User: The target is a nucleotidyltransferase domain-containing protein from Chloroflexota: MATEKELVALKTRLSPQERRALQEFVAYLHKATLGAVERVALFGSKARGDSERDSDIDVLVILKEEDRQVRREILRRAARLSLEYDVLLSPRVIGRKRWEELQGFSLYQNVQREAVDLSAETIGI

The starting nanobody is: QVQLVESGGGLVQAGGSLRLSCAASGAISSLLVMTWFRQAPGKEREFVAAVLLSEPGTTYLPSVKGRFTISRDNAKNTVYLQMSSLKPEDTAVYYCGGGKTFRARRVENIDYWGQGTQVTVSS

Predicted structure:
Amino acid sequence: MATEKELVALKTRLSPQERRALQEFVAYLHKATLGAVERVALFGSKARGDSERDSDIDVLVILKEEDRQVRREILRRAARLSLEYDVLLSPRVIGRKRWEELQGFSLYQNVQREAVDLSAETIGI
Amino acid sequence: QVQLVESGGGLVQAGGSLRLSCAASGAISSLLVMTWFRQAPGKEREFVAAVLLSEPGTTYLPSVKGRFTISRDNAKNTVYLQMSSLKPEDTAVYYCGGGKTFRARRVENIDYWGQGTQVTVSS
């Protein structure tokens, strides 16, 4: 879980529209997927604090098991929210087994170094 | 490449209605969104509405929400803008846009443009 200090810093790095889109997306991921989602984390430039105004909101979504239909629904929700709020939610949806196989690759290393874990409680940002 | 052709503009009295059409052709599978923008004389091109092409989703300029409806007909590769309760301030050239990104509210993010259709709303 993200610390309170991390959450405060995150709120200052996101625009009001970006915060609303991320809040709604995280709520969807934890509620509508009904236990299929194991982890949700922000990574990339928004998590590091070095983003430009129009940069992507990179969101890691780890599923308990790889599921094409769940992945498709998650991507569709991100597209709808991106259009609605004029932002770019960029979800990376990966099954837990495949995620563990990515140890040693740059995506895994970047997430370990910089990610801010998000829960339903943290979406009040 | 993608070609966009608008039609349906014209002169209408305040309170009236018009329906604009935008027919898309060419490499349209590359598009994620279609949009309407408008440009009044002496002003910058302004976002009006957008619709997602592969799933449900629309968004509107707040001042037109409830009066304008964007829709699509997949069989015809055509997007419509139904305008009702028109006001003189809606007078503009209306442009259809096609984008390869969901961030479709800014002119710089639109990859293809039509030539525009004039809408004039008289008081």
């Amino acid at each position: 879980m993200a610390t309170e200090k991390e959450l405060v810093a995150l709120k200052t790095r996101l625009s009001p529209q970006e915060r609303r889109a991320l809040q709604e997306f995280v709520a969807y991921l934890h509620k509508a997927t009904l236990g299929a989602v194991e982890r949700v984390a922000l990574f990339g430039s928004k998590a590091r604090g070095d983003s430009e105004r129009d940069s992507d909101i990179d969101v890691l979504v780890i599923l308990k098991e790889e599921d094409r239909q769940v992945r498709r629904e998650i991507l569709r929700r991100a597209a709808r929210l991106s259009l609605e709020y004029d932002v770019l939610l960029s979800p990376r949806v990966i099954g837990r087994k495949r995620w563990e196989e990515l140890q040693g690759f740059s995506l895994y290393q970047n997430v370990q170094r910089e990610a801010v874990d998000l829960s339903a409680e943290t979406i009040g940002i | 490449q993608v070609q966009l052709v608008e039609s349906g503009g014209g002169l209408v009295q305040a309170g009236g209605s018009l329906r604009l059409s935008c027919a898309a052709s060419g490499a349209i599978s590359s598009l994620l969104v279609m949009t309407w923008f408008r440009q009044a004389p002496g002003k910058e091109r302004e976002f009006v509405a957008a619709v997602l092409l592969s799933e449900p989703g629309t968004t509107y300029l707040p001042s037109v929400k409830g009066r304008f409806t964007i829709s699509r007909d997949n069989a015809k590769n055509t997007v419509y803008l139904q305008m009702s309760s028109l006001k003189p301030e809606d007078t503009a050239v209306y442009y259809c846009g096609g984008g390869k990104t969901f961030r479709a509210r800014r002119v710089e993010n639109i990859d293809y443009w039509g030539q525009g259709t004039q809408v004039t709303v008289s008081s």

Expert: All structures and outcomes here are model-based predictions, untested by experiment.

User: Do E55F and F102L improve the binder's recognition of the target?

Expert: No, predicted recognition worsens greatly. E55 in CDR2 only grazes target R76 and A79, while F102 in CDR3 rests against target A79 and S82. The variant has no reliable pose. Leucine may cover that helical patch less well than a ring, but either replacement could be responsible.

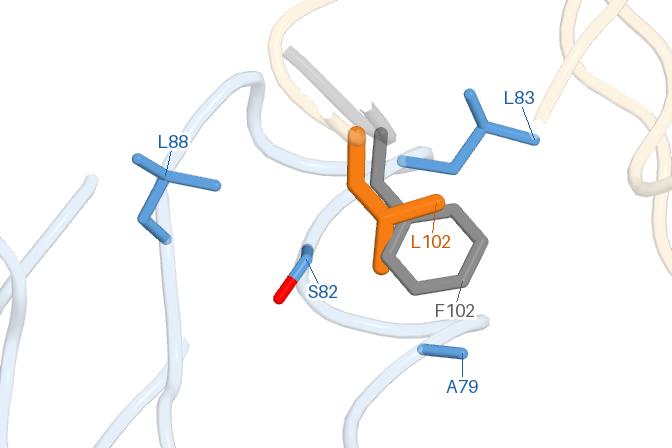
F102L near target A79, S82, L83 and L88, with the old side chain gray, the new one orange and target residues blue. Here and below, any dashes link polar atoms that lie close in one sampled model; the text goes by what most predictions agree on, which may be fewer bonds.

User: Tighter or looser binding after A50Y, L52F and R105S?

Expert: Much looser, by prediction. In CDR2, A50 skims target L83 and L52 lies against R80 and L83. In CDR3, R105 hydrogen-bonds to the backbone of target E84. No dependable pose emerges; perhaps the rings crowd the helix, or serine is too short to stand in for arginine.

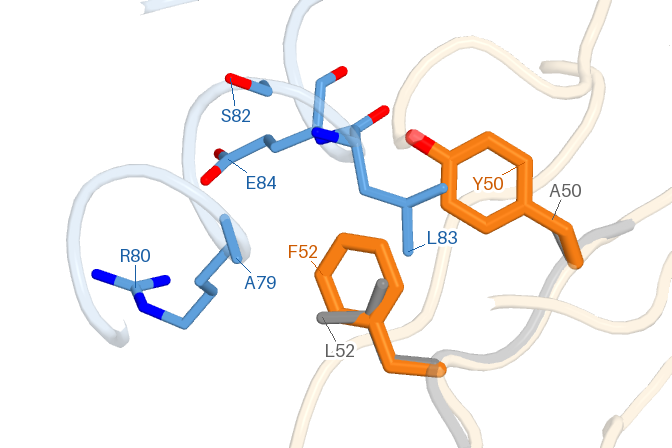
L52F and A50Y, overlaid on the earlier pose, near target A79, R80, L83 and E84.

User: How does the variant with V51S and E55A stack up against the starting design?

Expert: Ahead on predicted binding, so it becomes the current lead. In CDR2, V51 has no steady contact, whereas S51 brushes target L83. A55 settles against target R76, which E55 only grazes, and binder S54 gains a backbone hydrogen bond to that arginine. Smaller side chains may let the loop sit closer, though neither replacement can be credited alone.

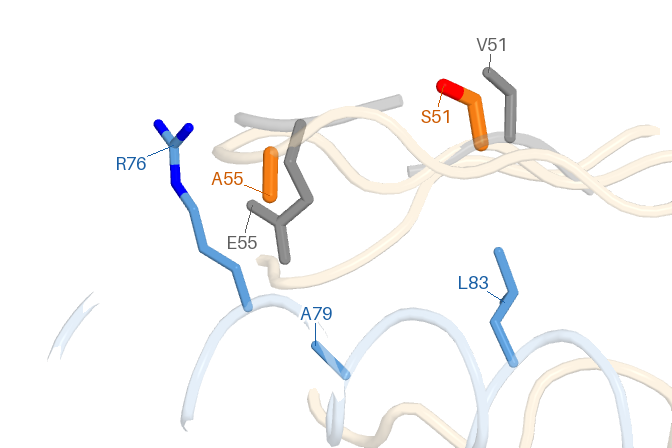
E55A and V51S beside target R76, A79 and L83.

User: After S54H and R106Y, does the nanobody bind more or less avidly?

Expert: Far less avidly than the current lead, the predictions suggest. H54 in CDR2 loses serine's backbone hydrogen bond to target R76. In CDR3, neutral Y106 cannot keep arginine's salt bridge with target D86 and hardly reaches it. Both loops seem to lose a hold without compensation.

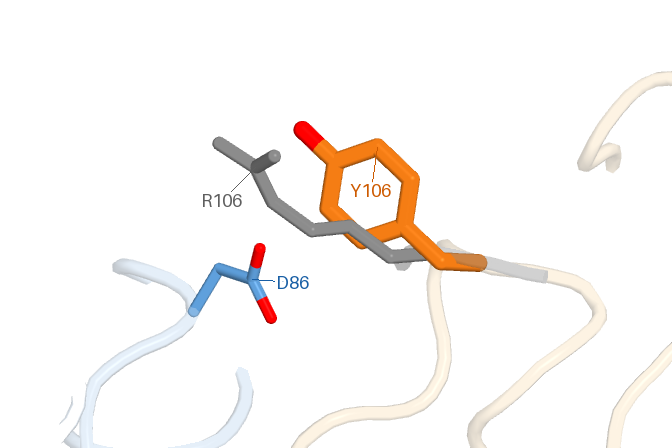
R106Y beside target D86.

User: Imagine the current lead with only S54V and R103G changed. How would its affinity compare?

Expert: Much lower affinity is expected, with no trustworthy pose. Binder S54 hydrogen-bonds to target R76. R103 in CDR3 forms a salt bridge with target D54, hydrogen-bonds to the backbone of D86 and lies along V87 and L88. Glycine removes both charge and reach, a plausible cause, although branched valine may also disturb CDR2.

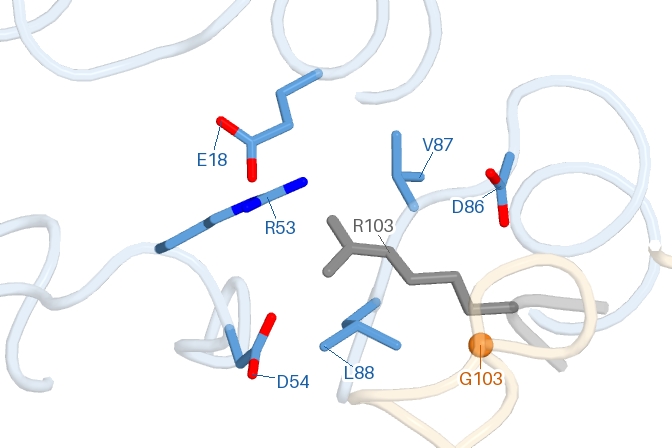
R103G among target D54, D86, V87 and L88.

User: Do L52M and A55Y confer improved recognition?

Expert: No, modelled recognition worsens. M52 keeps leucine's contacts with target A79, R80 and L83, and Y55 reaches A79 as well as R76. However, binder S54 loses its backbone hydrogen bond to R76. The extra bulk may shift CDR2 enough to outweigh the added packing.

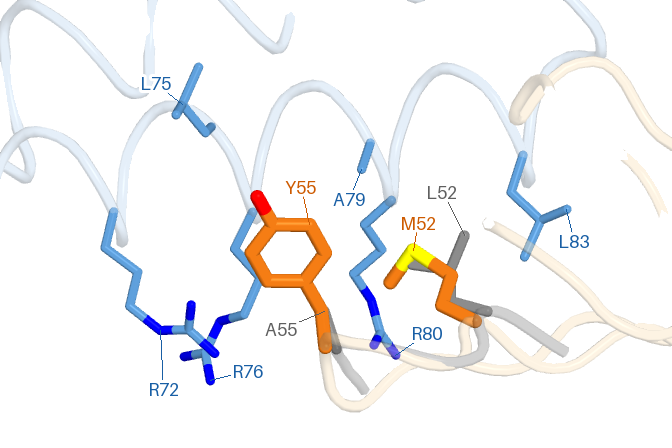
L52M and A55Y near target R76, A79, R80 and L83.

User: Tighter or looser after L52W, A104V and R105K?

Expert: Far looser, as computed, and the variant cannot be placed reliably. In the current lead, L52 sits on the target helix, A104 and R105 make backbone hydrogen bonds to target D86, and R105 also bonds to the backbone of E84. Tryptophan could be too bulky, while valine and lysine could upset the CDR3 bonding geometry.

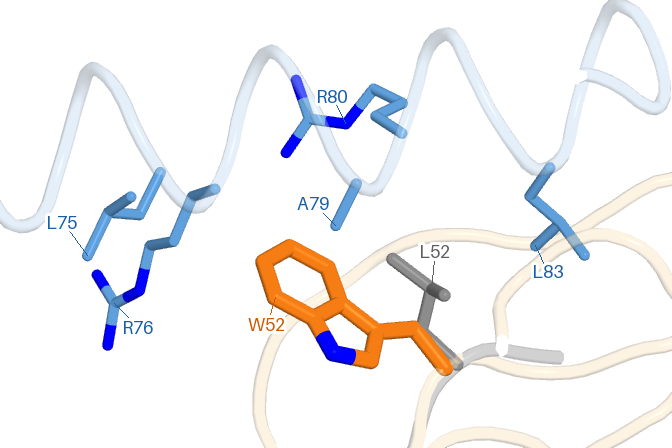
L52W near target R76, A79, R80 and L83.

User: How does the variant with P56Y and A104L stack up against the current lead?

Expert: Far behind on predicted binding, with no convincing pose. P56 in CDR2 only skims target R76 and R80, and the backbone of A104 bonds to target D86. Leucine could make that bond too, so the contacts alone don't explain the drop; crowding or altered loop shape might.

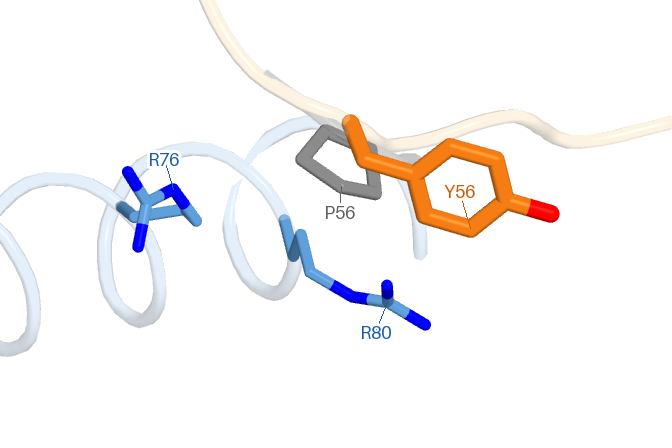
P56Y beside target R76 and R80.

User: After T101H and F102Y, is binding more or less avid?

Expert: More avid, the predictions suggest, and both CDR3 replacements join the current lead. H101, like threonine, only brushes target L88. Y102 keeps the ring against target A79 and S82 and extends to L88, which binder R103 releases. Keeping an aromatic ring while lengthening its reach may help, though histidine's share is unknown.

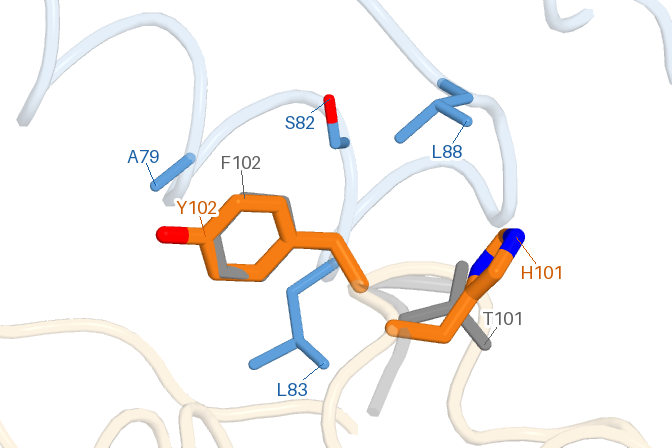
F102Y and T101H near target A79, S82, L83 and L88.

User: Suppose a variant differs from this lead only by V33T and T59F. How would affinity compare?

Expert: Predicted affinity is lower. T33 in CDR1 loses valine's faint contact with target L83, while F59 in CDR2 rests on L83 as threonine does. Binder A50 and R105 gain contacts with L83 too, but R103 loses a salt bridge to target E18. More contact around L83 is apparently not enough, and the cause of the decline is unclear.

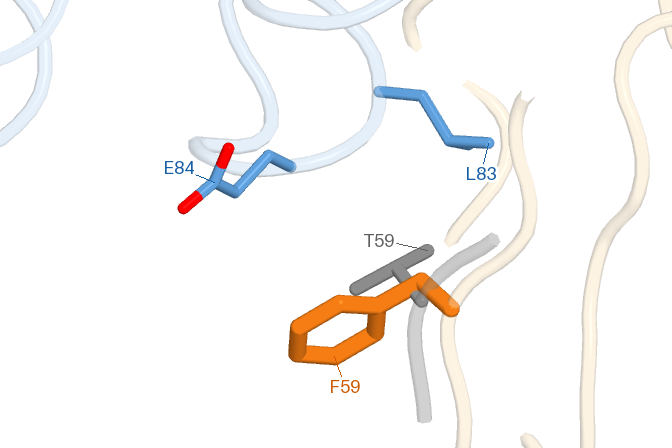
T59F beside target L83 and E84.

User: Do A50F, R103G and R105Y improve recognition?

Expert: No, predicted recognition deteriorates sharply, leaving no credible pose. In the current lead, A50 grazes target L83, R103 pairs with target E18 and D54, and R105 lies against D86. Removing positive charges opposite this acidic patch is a likely cost, and phenylalanine may crowd L83.

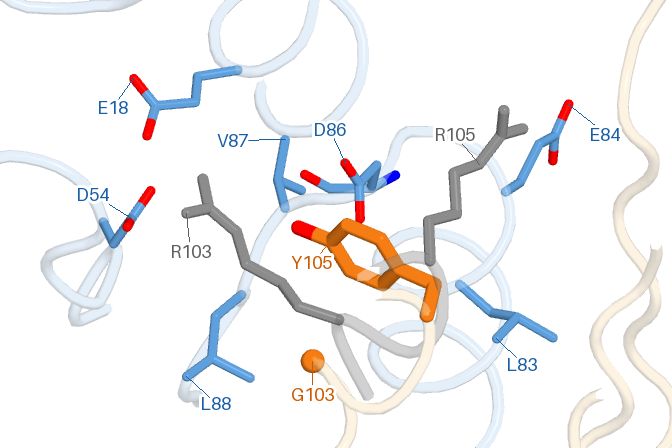
R105Y and R103G, overlaid on the earlier pose, near target E18, D54, E84 and D86.

User: Tighter or looser after P56G and R103N?

Expert: Much looser binding is predicted, and the placement is uncertain. Asparagine can hydrogen-bond, but lacks the length and charge behind R103's salt bridges to target E18 and D54. P56 has little contact with target R76 and R80, though glycine could make CDR2 too flexible.

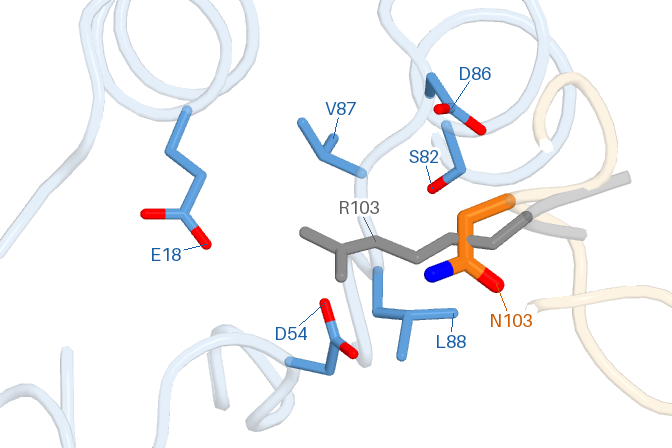
R103N among target E18, D54, D86 and V87.

User: Where does a variant with S51Y and G57L stand against the current lead?

Expert: Far behind in modelled binding, without a reliable pose. These small CDR2 residues lightly touch target L83, and G57 also skims R80. Large side chains may not fit, or the loop may need glycine's backbone freedom.

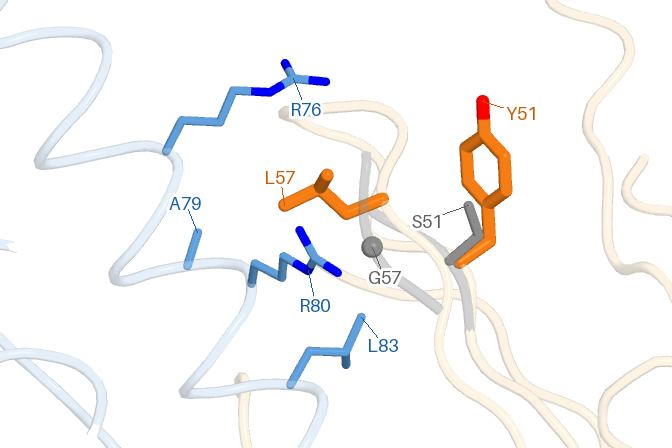
G57L and S51Y near target R76, A79, R80 and L83.

User: With L52I, R105Y and R106V, does it bind more or less avidly?

Expert: Far less avidly, by prediction, and no pose is dependable. In the current lead, L52 meets target A79, R80 and L83, R105 leans on D86, and R106 forms salt bridges with target D54 and D86. Losing the arginines may spoil the charge match, and isoleucine's branch near the backbone may suit the helix poorly.

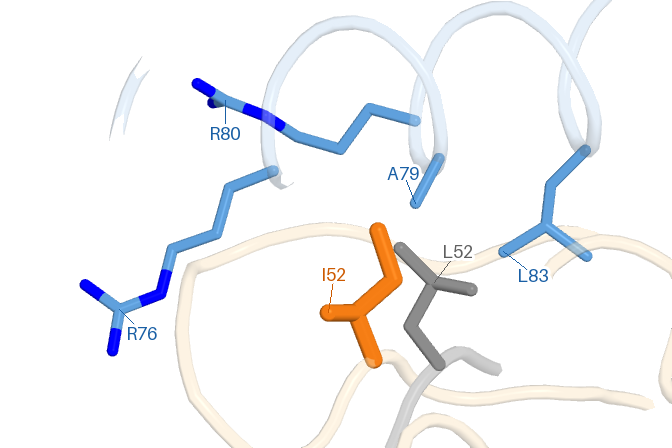
L52I near target R76, A79, R80 and L83.

User: Imagine changing only S54H, P56Q and R106Y in the current lead. How would affinity compare?

Expert: Predicted affinity is higher, and all three are carried forward. H54 keeps the backbone hydrogen bond to target R76, and Q56 only grazes R80. Y106 trades arginine's salt bridges for a hydrogen bond and packing with target D86. Binder R103 gains a salt bridge to D86, loses the one to E18 and takes over from Y102 against target L88.

S54H and R106Y fare badly in the earlier variant, so context matters. P56Q, the presence of H101 and Y102, or both may let the loops accommodate them.

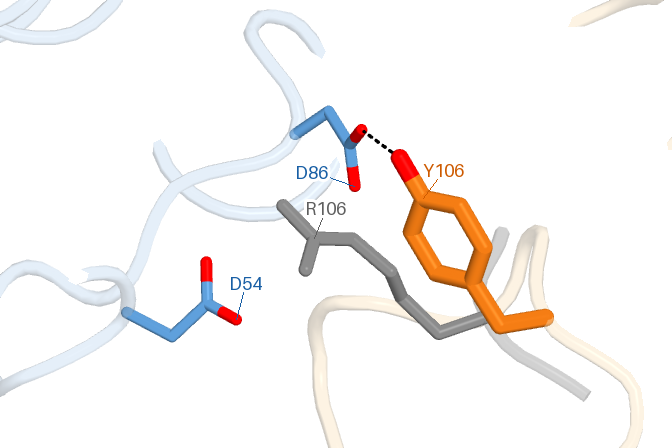
R106Y beside target D54 and D86.

User: Which design is best overall, and what does this target want?

Expert: That latest variant, predicted to bind far better than the start and with a confidently modelled interface. It carries V51S, S54H, E55A, P56Q, T101H, F102Y and R106Y: QVQLVESGGGLVQAGGSLRLSCAASGAISSLLVMTWFRQAPGKEREFVAASLLHAQGTTYLPSVKGRFTISRDNAKNTVYLQMSSLKPEDTAVYYCGGGKHYRARYVENIDYWGQGTQVTVSS

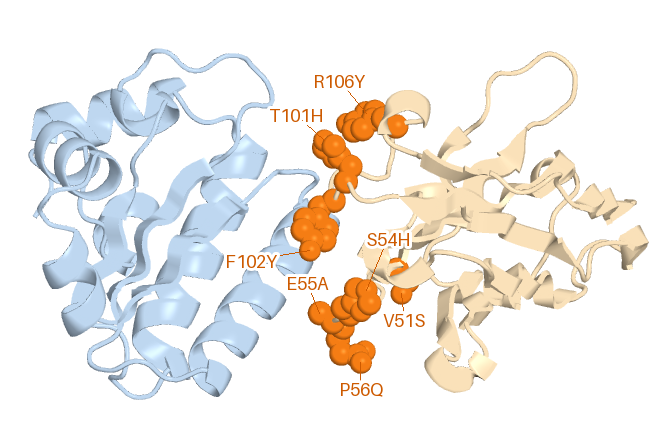
The final complex, with the target pale blue, the binder pale orange and side chains that differ from the start as orange spheres.

Along the target helix from R76 to L83, the predictions favor a compact binder surface: leucine at 52, alanine at 55, threonine at 59 and a backbone hydrogen bond from 54 to R76. They also favor an aromatic ring at 102 over target A79 and S82, with H101 beside L88.

At the acidic loops bearing target D54 and D86, they favor long, positive arginines at binder 103 and 105, and a partner for D86 at 106, either arginine or, in a suitable context, tyrosine.

They disfavor removing R103 or R105, replacing L52, and adding bulk at 50, 51, 55, 57, 59 or 104. Because every variant combines replacements, these preferences for individual positions remain inferences.